Client: This site puts exposed valines and methionines between negatively charged loops, so a binder has to cover nonpolar surface while accommodating aspartates. The target is a MOSC domain-containing protein from Dermacoccaceae: MTMRVVHLAIYPEKGAPGVDLSTVAVEQEGLAGDRRKKAAIHLVTMPDMDQDDPPRANIVVDTAGTDLESLVGQQLQLGTVTLGVTQRPSNCPGIYADVIRPGQVSVGDDIDVTAPDQTD

The starting minibinder has 68 residues: MLSLREERYLAYADAYPNALTRIAARQFWLSRALERGGSERRIERYRREIRELKREAEEALAMVRALA

Backbone model:
């Protein structure tokens, strides 16, 4: 079973509704068009979105049973992008990640967990 | 090098499964909202988004067939 991207969103303006995307460029500072935030990327699971006031997350993952929070300290490969998982948010579900390798990610991309490496 | 027709074909060919994945996610959330008593506003939003994505998927499939 492979983890997969099922939803992408950006939040260009504080307090405004998010914008759904089918595909998005991932830049060093986060998703293209997203407002600048402390964490570059916020990932959550499909069940995390099951509420009237869901987290304002960038990437929603179908984990196929994997505990997303167990991935802190690891790297994620999705599309042409590599993310480094940094921490759990203090006040919301999911994980935060930094961009190690910029690129493009699309809904439907598989997510592979990899050990940290030395790639520049 | 791809022709303009080949580039258009591939774009719609990618758009179709992308829309299906986005539909499936909303079907999951809609089912959960109905089961767990989510707000009517959220339920109606999921239903509207599914309708719009189905239209998008149908259009993509029609374009793939036209350009094949």
């Amino acid at each position: 079973m492979t983890m997969r991207v099922v939803h992408l969103a950006i939040y260009p303006e504080k307090g405004a509704p998010g914008v759904d995307l089918s595909t998005v460029a991932v830049e060093q500072e986060g998703l293209a068009g997203d407002r600048r935030k402390k964490a570059a990327i916020h990932l959550v699971t499909m069940p995390d979105m099951d509420q009237d006031d869901p987290p304002r997350a960038n990437i929603v993952v179908d984990t196929a049973g994997t505990d997303l929070e167990s991935l802190v300290g690891q790297q994620l490969q999705l599309g042409t992008v590599t993310l480094g998982v940094t921490q759990r948010p203090s006040n919301c579900p999911g994980i935060y990640a930094d961009v190690i390798r910029p690129g493009q990610v699309s809904v439907g991309d598989d997510i592979d967990v990899t050990a940290p490496d030395q790639t520049d | 090098m791809l022709s303009l027709r080949e580039e258009r074909y591939l774009a719609y060919a990618d758009a179709y499964p992308n829309a299906l994945t986005r539909i499936a996610a909303r079907q999951f959330w809609l089912s959960r909202a109905l089961e767990r008593g989510g707000s009517e506003r959220r339920i109606e939003r999921y239903r509207r988004e599914i309708r719009e994505l189905k239209r998008e998927a149908e259009e993509a499939l029609a374009m793939v067939r036209a350009l094949a």

How do they meet?

Consultant: Every structure and binding outcome here is a computational prediction, with nothing measured. The binder's first helix lies across the target's Val6, Val107 and Met46, while the following loop and second helix reach its Asp50 and Asp52. Each design is built from and compared with the reference, the best so far, which is initially the starting sequence.

Client: What comes of changing the binder's alanine 25 to serine?

Consultant: A large predicted loss. Ala25, in the first helix, rests against the target's Val6. Serine instead hydrogen-bonds to His7 and touches Asp20, and the binder shifts. A hydroxyl seems poorly suited to this nonpolar spot.

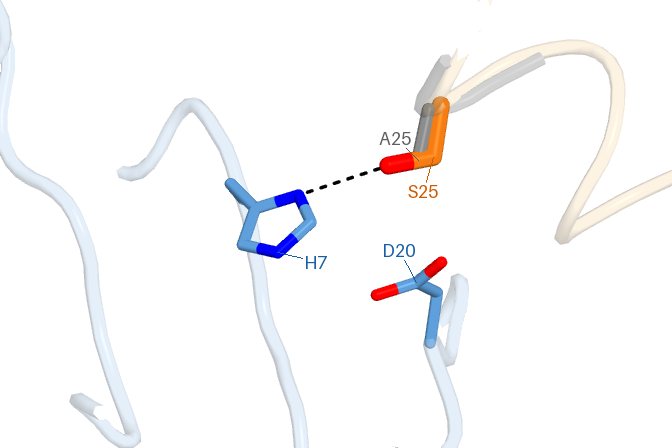
Alanine 25 to serine near target His7 and Asp20, with the old binder overlaid on the new pose, the old side chain gray, the new orange and target residues blue. Each close-up shows one of several predicted models, with close polar atoms joined by dashes; the text counts only contacts that most of the models share.

Client: And arginine 26 to histidine with arginine 32 to histidine?

Consultant: That is computed to be strongly unfavorable. These first-helix arginines form salt bridges with the target's Asp20 and Asp50, respectively. With shorter, mostly neutral histidines, no reliable binding arrangement emerges, though this design cannot apportion the blame.

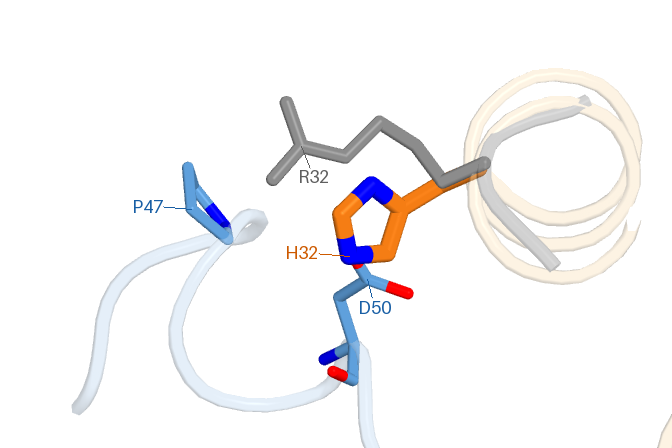
Arginine 32 to histidine, overlaid on the reference pose near target Pro47 and Asp50.

Client: What about alanine 25 to lysine?

Consultant: The predicted loss is large. The binder cannot be placed confidently, perhaps because a long, charged chain does not fit where a methyl group meets the target's Val6.

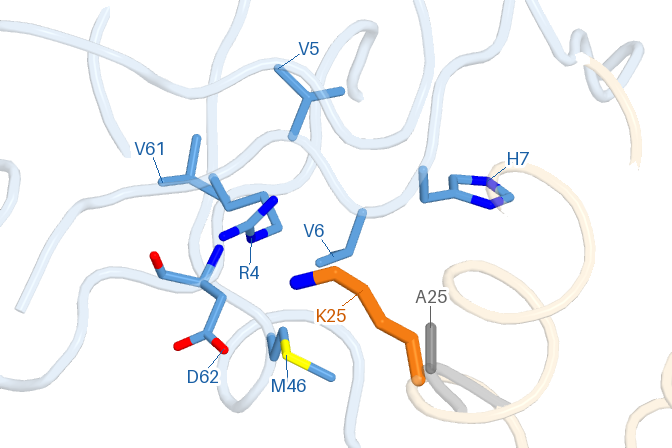
Alanine 25 to lysine, overlaid on the reference pose near target Val6, His7 and Met46.

Client: Alanine 25 to glycine, together with arginine 26 to phenylalanine?

Consultant: Computed to be very unfavorable, with no dependable pose. Glycine removes the methyl that touches the target's Val6 and can loosen a helix, while phenylalanine cannot form the salt bridge to Asp20. Either or both could be responsible.

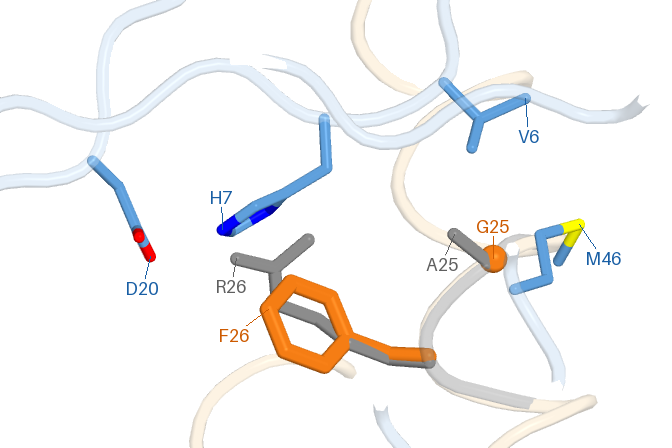
Alanine 25 to glycine and arginine 26 to phenylalanine, overlaid on the reference pose near target Val6 and Asp20.

Client: In the binder's loop, how does glycine 38 to arginine fare?

Consultant: The prediction is essentially unchanged, so glycine stays. It only grazes the target's Asp52, whereas arginine forms salt bridges with Asp50 and Asp52. However, the binder's Arg42 loses its bridge to Asp50, and Ser39 its backbone hydrogen bond to Asp52, so the changes may cancel.

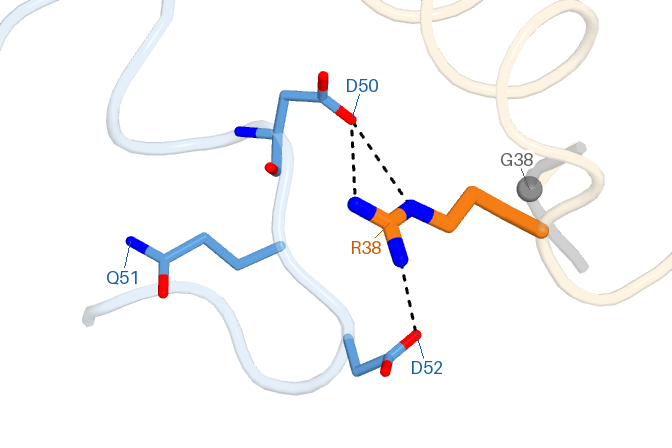
Glycine 38 to arginine beside target Asp50, Gln51 and Asp52.

Client: Alanine 25 to glutamine?

Consultant: A large predicted loss, leaving the pose uncertain. Glutamine is neutral, but probably too big and polar for alanine's place against the target's Val6.

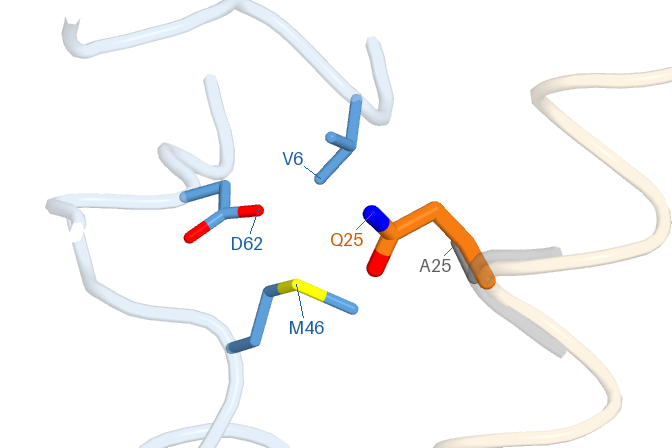
Alanine 25 to glutamine, overlaid on the reference pose near target Val6, Met46 and Asp62.

Client: What does asparagine 18 to aspartate do?

Consultant: It is computed to be unfavorable. Asn18, in the first helix, hydrogen-bonds to the target's backbone at Ser22 and Val107. Aspartate keeps no lasting contact and the binder moves, plausibly because a carboxylate cannot donate hydrogen bonds as an amide does.

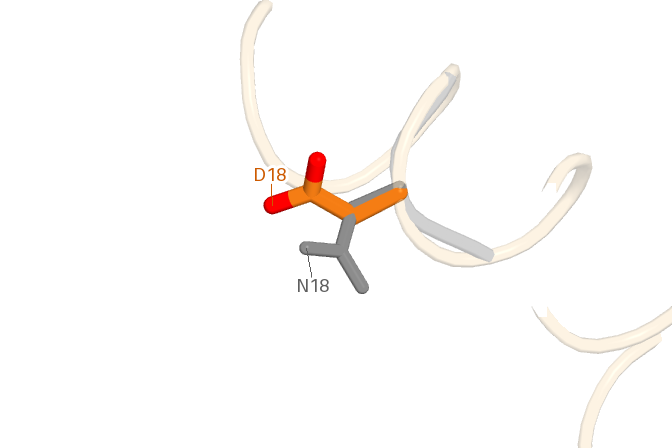
Asparagine 18 to aspartate, with the old binder overlaid on the new pose and no target residue close enough to draw.

Client: And arginine 22 to lysine, along the same helix?

Consultant: This brings a large predicted loss. Lysine retains arginine's packing against the target's Ser22 and Val107 and adds a hydrogen bond to Ser22. The binder's Ser39 loses its backbone bond to Asp52, but the contacts hardly explain so large an effect.

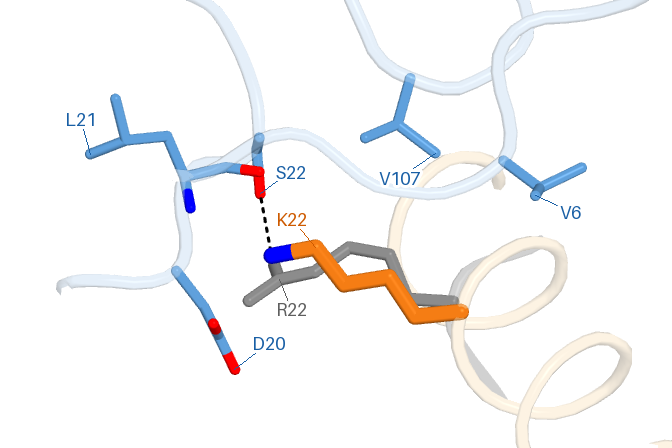
Arginine 22 to lysine near target Asp20, Ser22 and Val107.

Client: How about arginine 32 to tyrosine?

Consultant: A predicted loss. The ring lies against the target's Met46 and Asp50, but the salt bridge to Asp50 is gone, and the binder shifts, parting its Asn18 from the target's Ser22. Packing apparently cannot replace the charge.

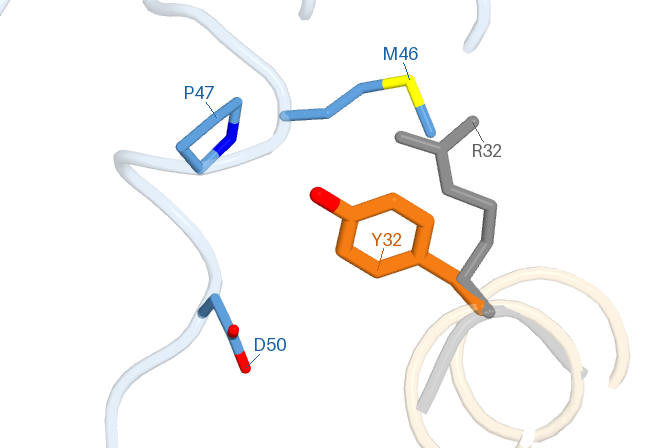
Arginine 32 to tyrosine near target Met46, Pro47 and Asp50, with the old binder overlaid on the new pose.

Client: Next door, alanine 33 to leucine?

Consultant: It is computed to be strongly unfavorable. Alanine just brushes the target's Asp50, and leucine finds no consistent partner. The binder shifts, and its Thr21 leaves the target's Val6. Added bulk may be the cause, but the local contacts do not show how.

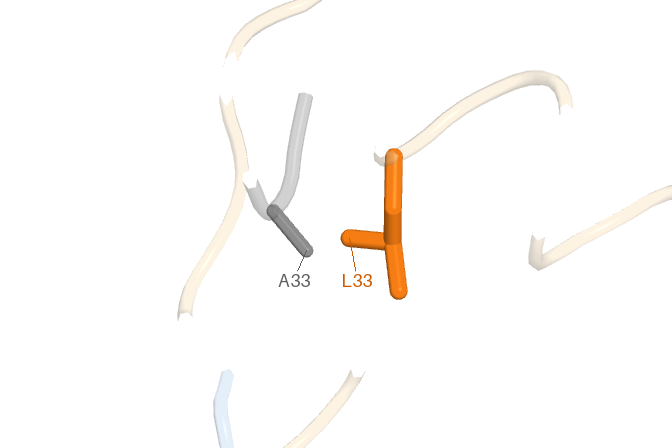
Alanine 33 to leucine, with no target residue close enough to draw.

Client: Arginine 22 to glutamate, plus arginine 36 to asparagine?

Consultant: Together they give a predicted loss. In a shifted pose, Glu22 leaves the target's Ser22 and Val107 and hydrogen-bonds to Asp20's backbone, bringing like charges together. Asn36, late in the first helix, gives up the salt bridge to Asp50. Both substitutions may contribute.

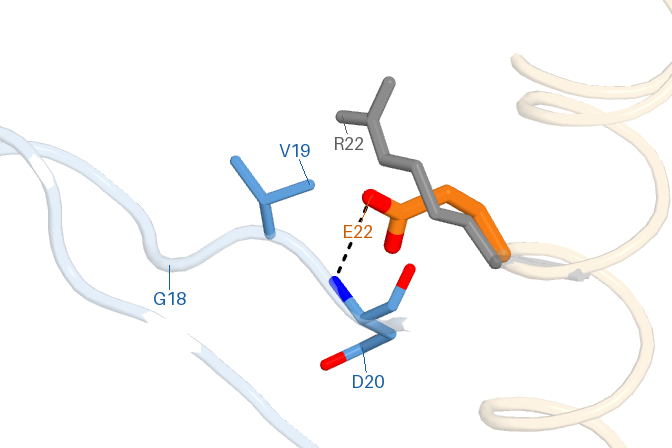
Arginine 22 to glutamate near target Gly18, Val19 and Asp20, with the old binder overlaid on the new pose.

Client: What follows from arginine 26 to tryptophan?

Consultant: The substitution is computed to be unfavorable. It exchanges a salt bridge with the target's Asp20 for packing against His7, which suggests that charge is worth more here than aromatic surface.

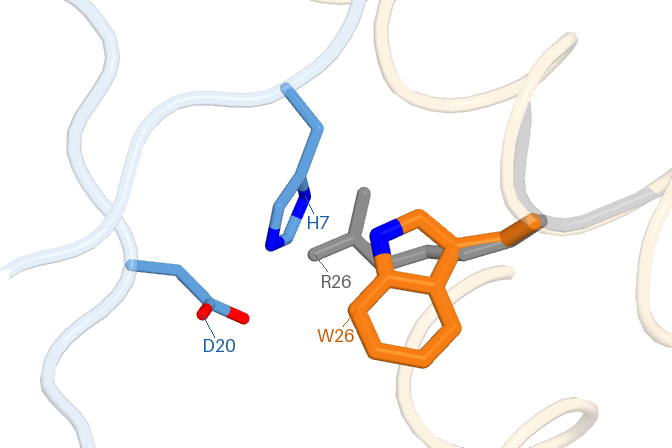
Arginine 26 to tryptophan beside target His7 and Asp20.

Client: Phenylalanine 28 to tyrosine with serine 39 to phenylalanine?

Consultant: A predicted loss. On the first helix, Tyr28 keeps contact with the target's Met46 but not Pro47. In the loop, Phe39 merely leans on the target's Asp52, where serine makes hydrogen bonds. A nonpolar ring is probably a poor partner for that carboxylate, although neither substitution is isolated.

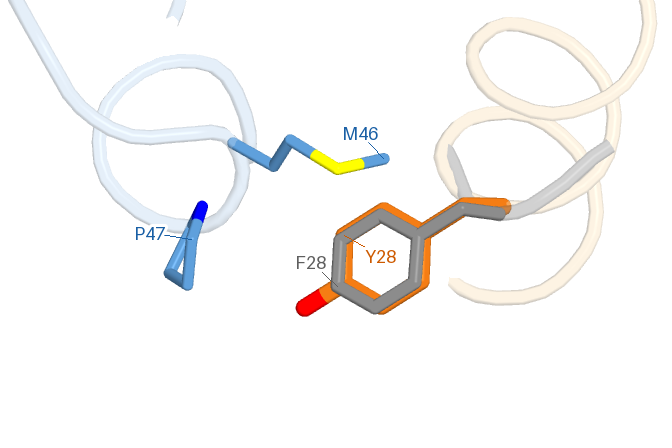
Phenylalanine 28 to tyrosine beside target Met46 and Pro47.

Client: And arginine 32 to histidine alone?

Consultant: The predicted loss is large, and no trustworthy pose remains. This substitution therefore does harm even with Arg26 intact, presumably because histidine lacks the reach and charge to pair with the target's Asp50.

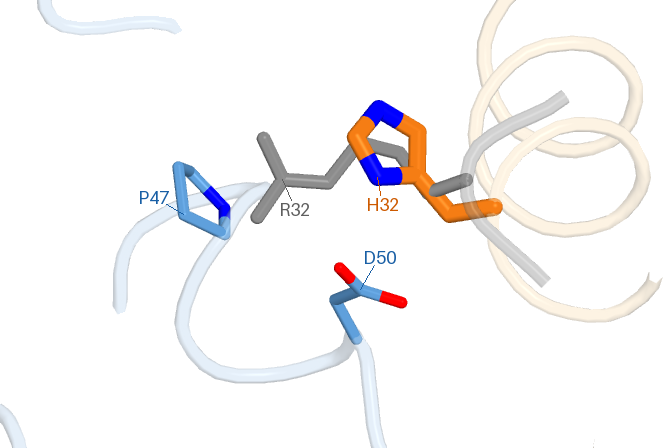
Arginine 32 to histidine, overlaid on the reference pose beside target Pro47 and Asp50.

Client: Phenylalanine 28 to tyrosine with lysine 54 to glutamate?

Consultant: This design is computed to be favorable, and both substitutions enter the reference. Tyr28 again touches the target's Met46 and lets go of Pro47, while position 54, in the second helix, has no persistent target contact before or after. The contacts neither explain the gain nor say which substitution earns it.

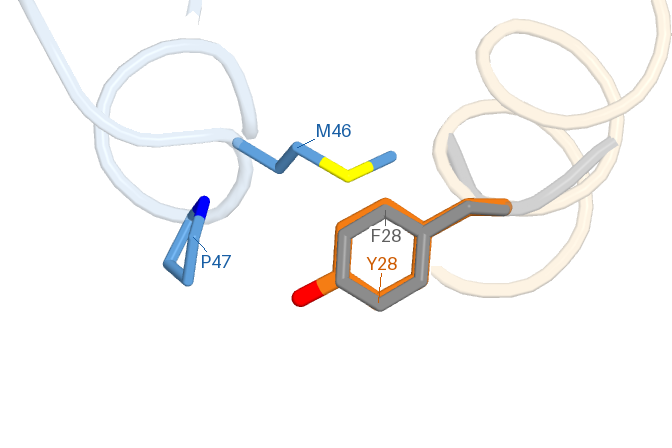
Phenylalanine 28 to tyrosine near target Met46 and Pro47.

Client: What about tryptophan 29 to valine?

Consultant: A large predicted loss. From the first helix, Trp29 nestles against the target's His7, Met49 and Val60 and hydrogen-bonds to Met46's backbone. Valine has neither the broad ring nor its hydrogen-bond donor, which may be why the binder finds no convincing placement.

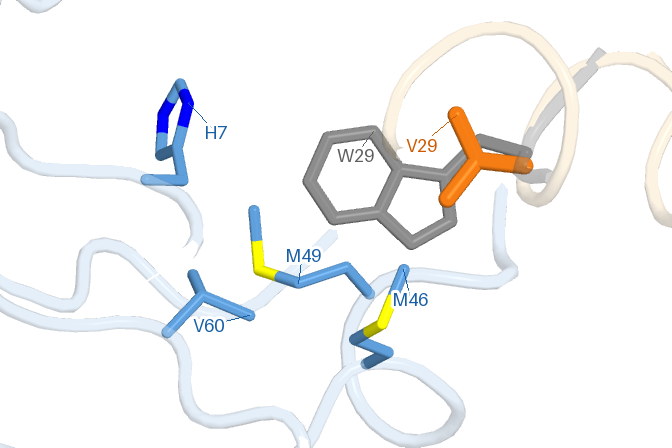
Tryptophan 29 to valine, overlaid on the reference pose near target His7, Met46, Met49 and Val60.

Client: In the second helix, glutamate 49 to arginine?

Consultant: A predicted gain, making this the reference. Glu49 has no stable contact in the preceding reference, and in the starting design it lies near the target's like-charged Asp20. Arginine forms a salt bridge with that aspartate, the likely source of the benefit.

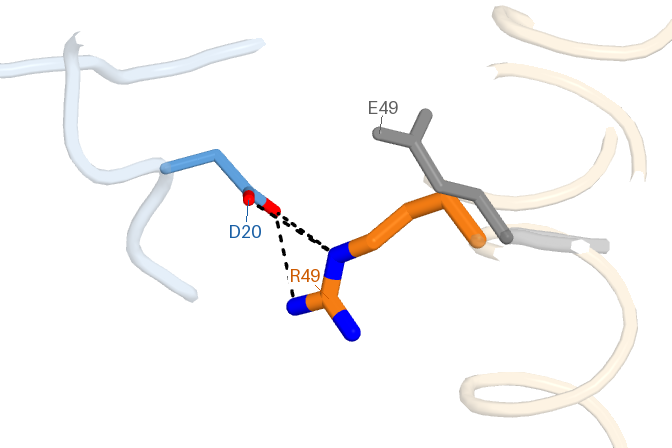
Glutamate 49 to arginine beside target Asp20.

Client: Arginine 22 to tyrosine?

Consultant: Computed to be very unfavorable, with the pose unresolved. In this reference, Arg22 pairs with the target's Asp20 as well as touching Ser22 and Val107. Since lysine also fares badly, arginine's shape may matter along with its charge.

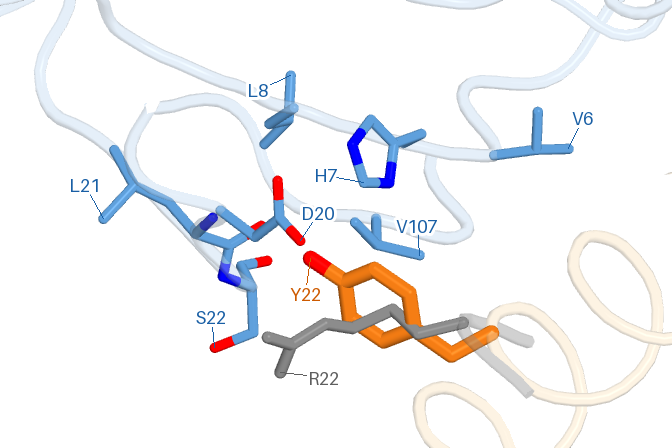
Arginine 22 to tyrosine, overlaid on the reference pose near target Asp20, Ser22 and Val107.

Client: And proline 17 to alanine?

Consultant: It is computed to be favorable and joins the reference. Neither residue steadily touches the target, so contacts offer no explanation. Alanine may make the first helix more regular beside the binder's Asn18.

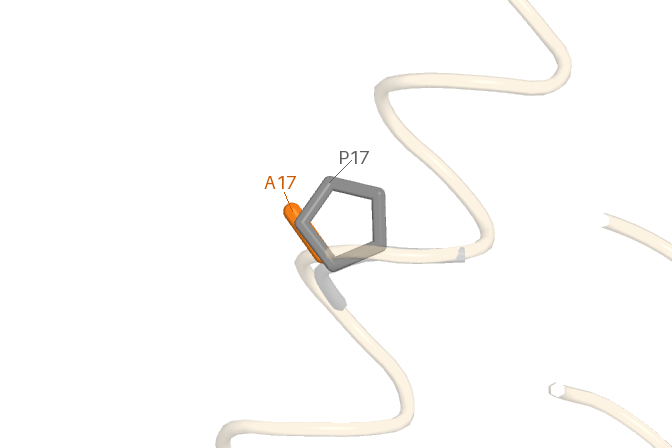
Proline 17 to alanine, with no target residue close enough to draw.

Client: Which design is best overall?

Consultant: That one, with a large predicted gain over the start and a confidently modelled interface. It carries proline 17 to alanine, phenylalanine 28 to tyrosine, glutamate 49 to arginine and lysine 54 to glutamate.

Its sequence is: MLSLREERYLAYADAYANALTRIAARQYWLSRALERGGSERRIERYRRRIRELEREAEEALAMVRALA

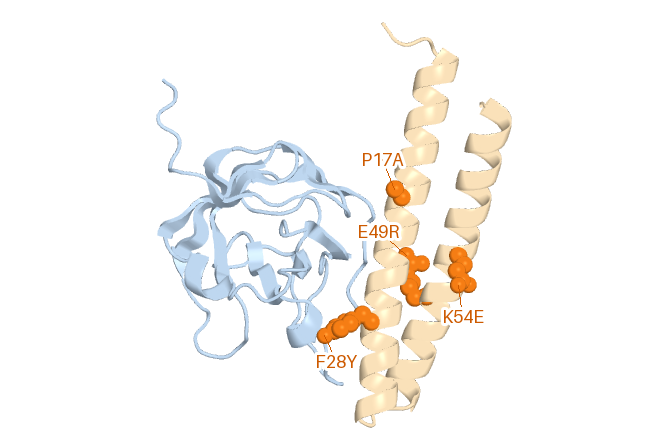
The whole final complex, with the target pale blue, the binder pale orange and side chains that differ from the start as orange spheres.

Client: So what does this target want from a binder?

Consultant: The predictions favor a closely fitted nonpolar center flanked by positive charge. In the center, the binder's Trp29 supplies a broad ring and a hydrogen bond, Thr21 covers the target's Val6 and Val107, and an aromatic residue at 28 meets Met46. Binder positions 25 and 33 do best as alanine among the residues tried.

On one flank, the binder's Arg22, Arg26 and Arg49 surround the target's Asp20, while Asn18 offers an amide to the target's backbone. On the other, the binder's Arg32, Arg36 and Arg42 pair with Asp50, and its Arg42 and Ser39 hold Asp52.

The predictions disfavor shrinking Trp29, putting an acid at 18, or replacing the arginines at 22, 26 and 32, even with lysine in the case of Arg22. An added salt bridge appears most useful when it leaves the existing ones in place.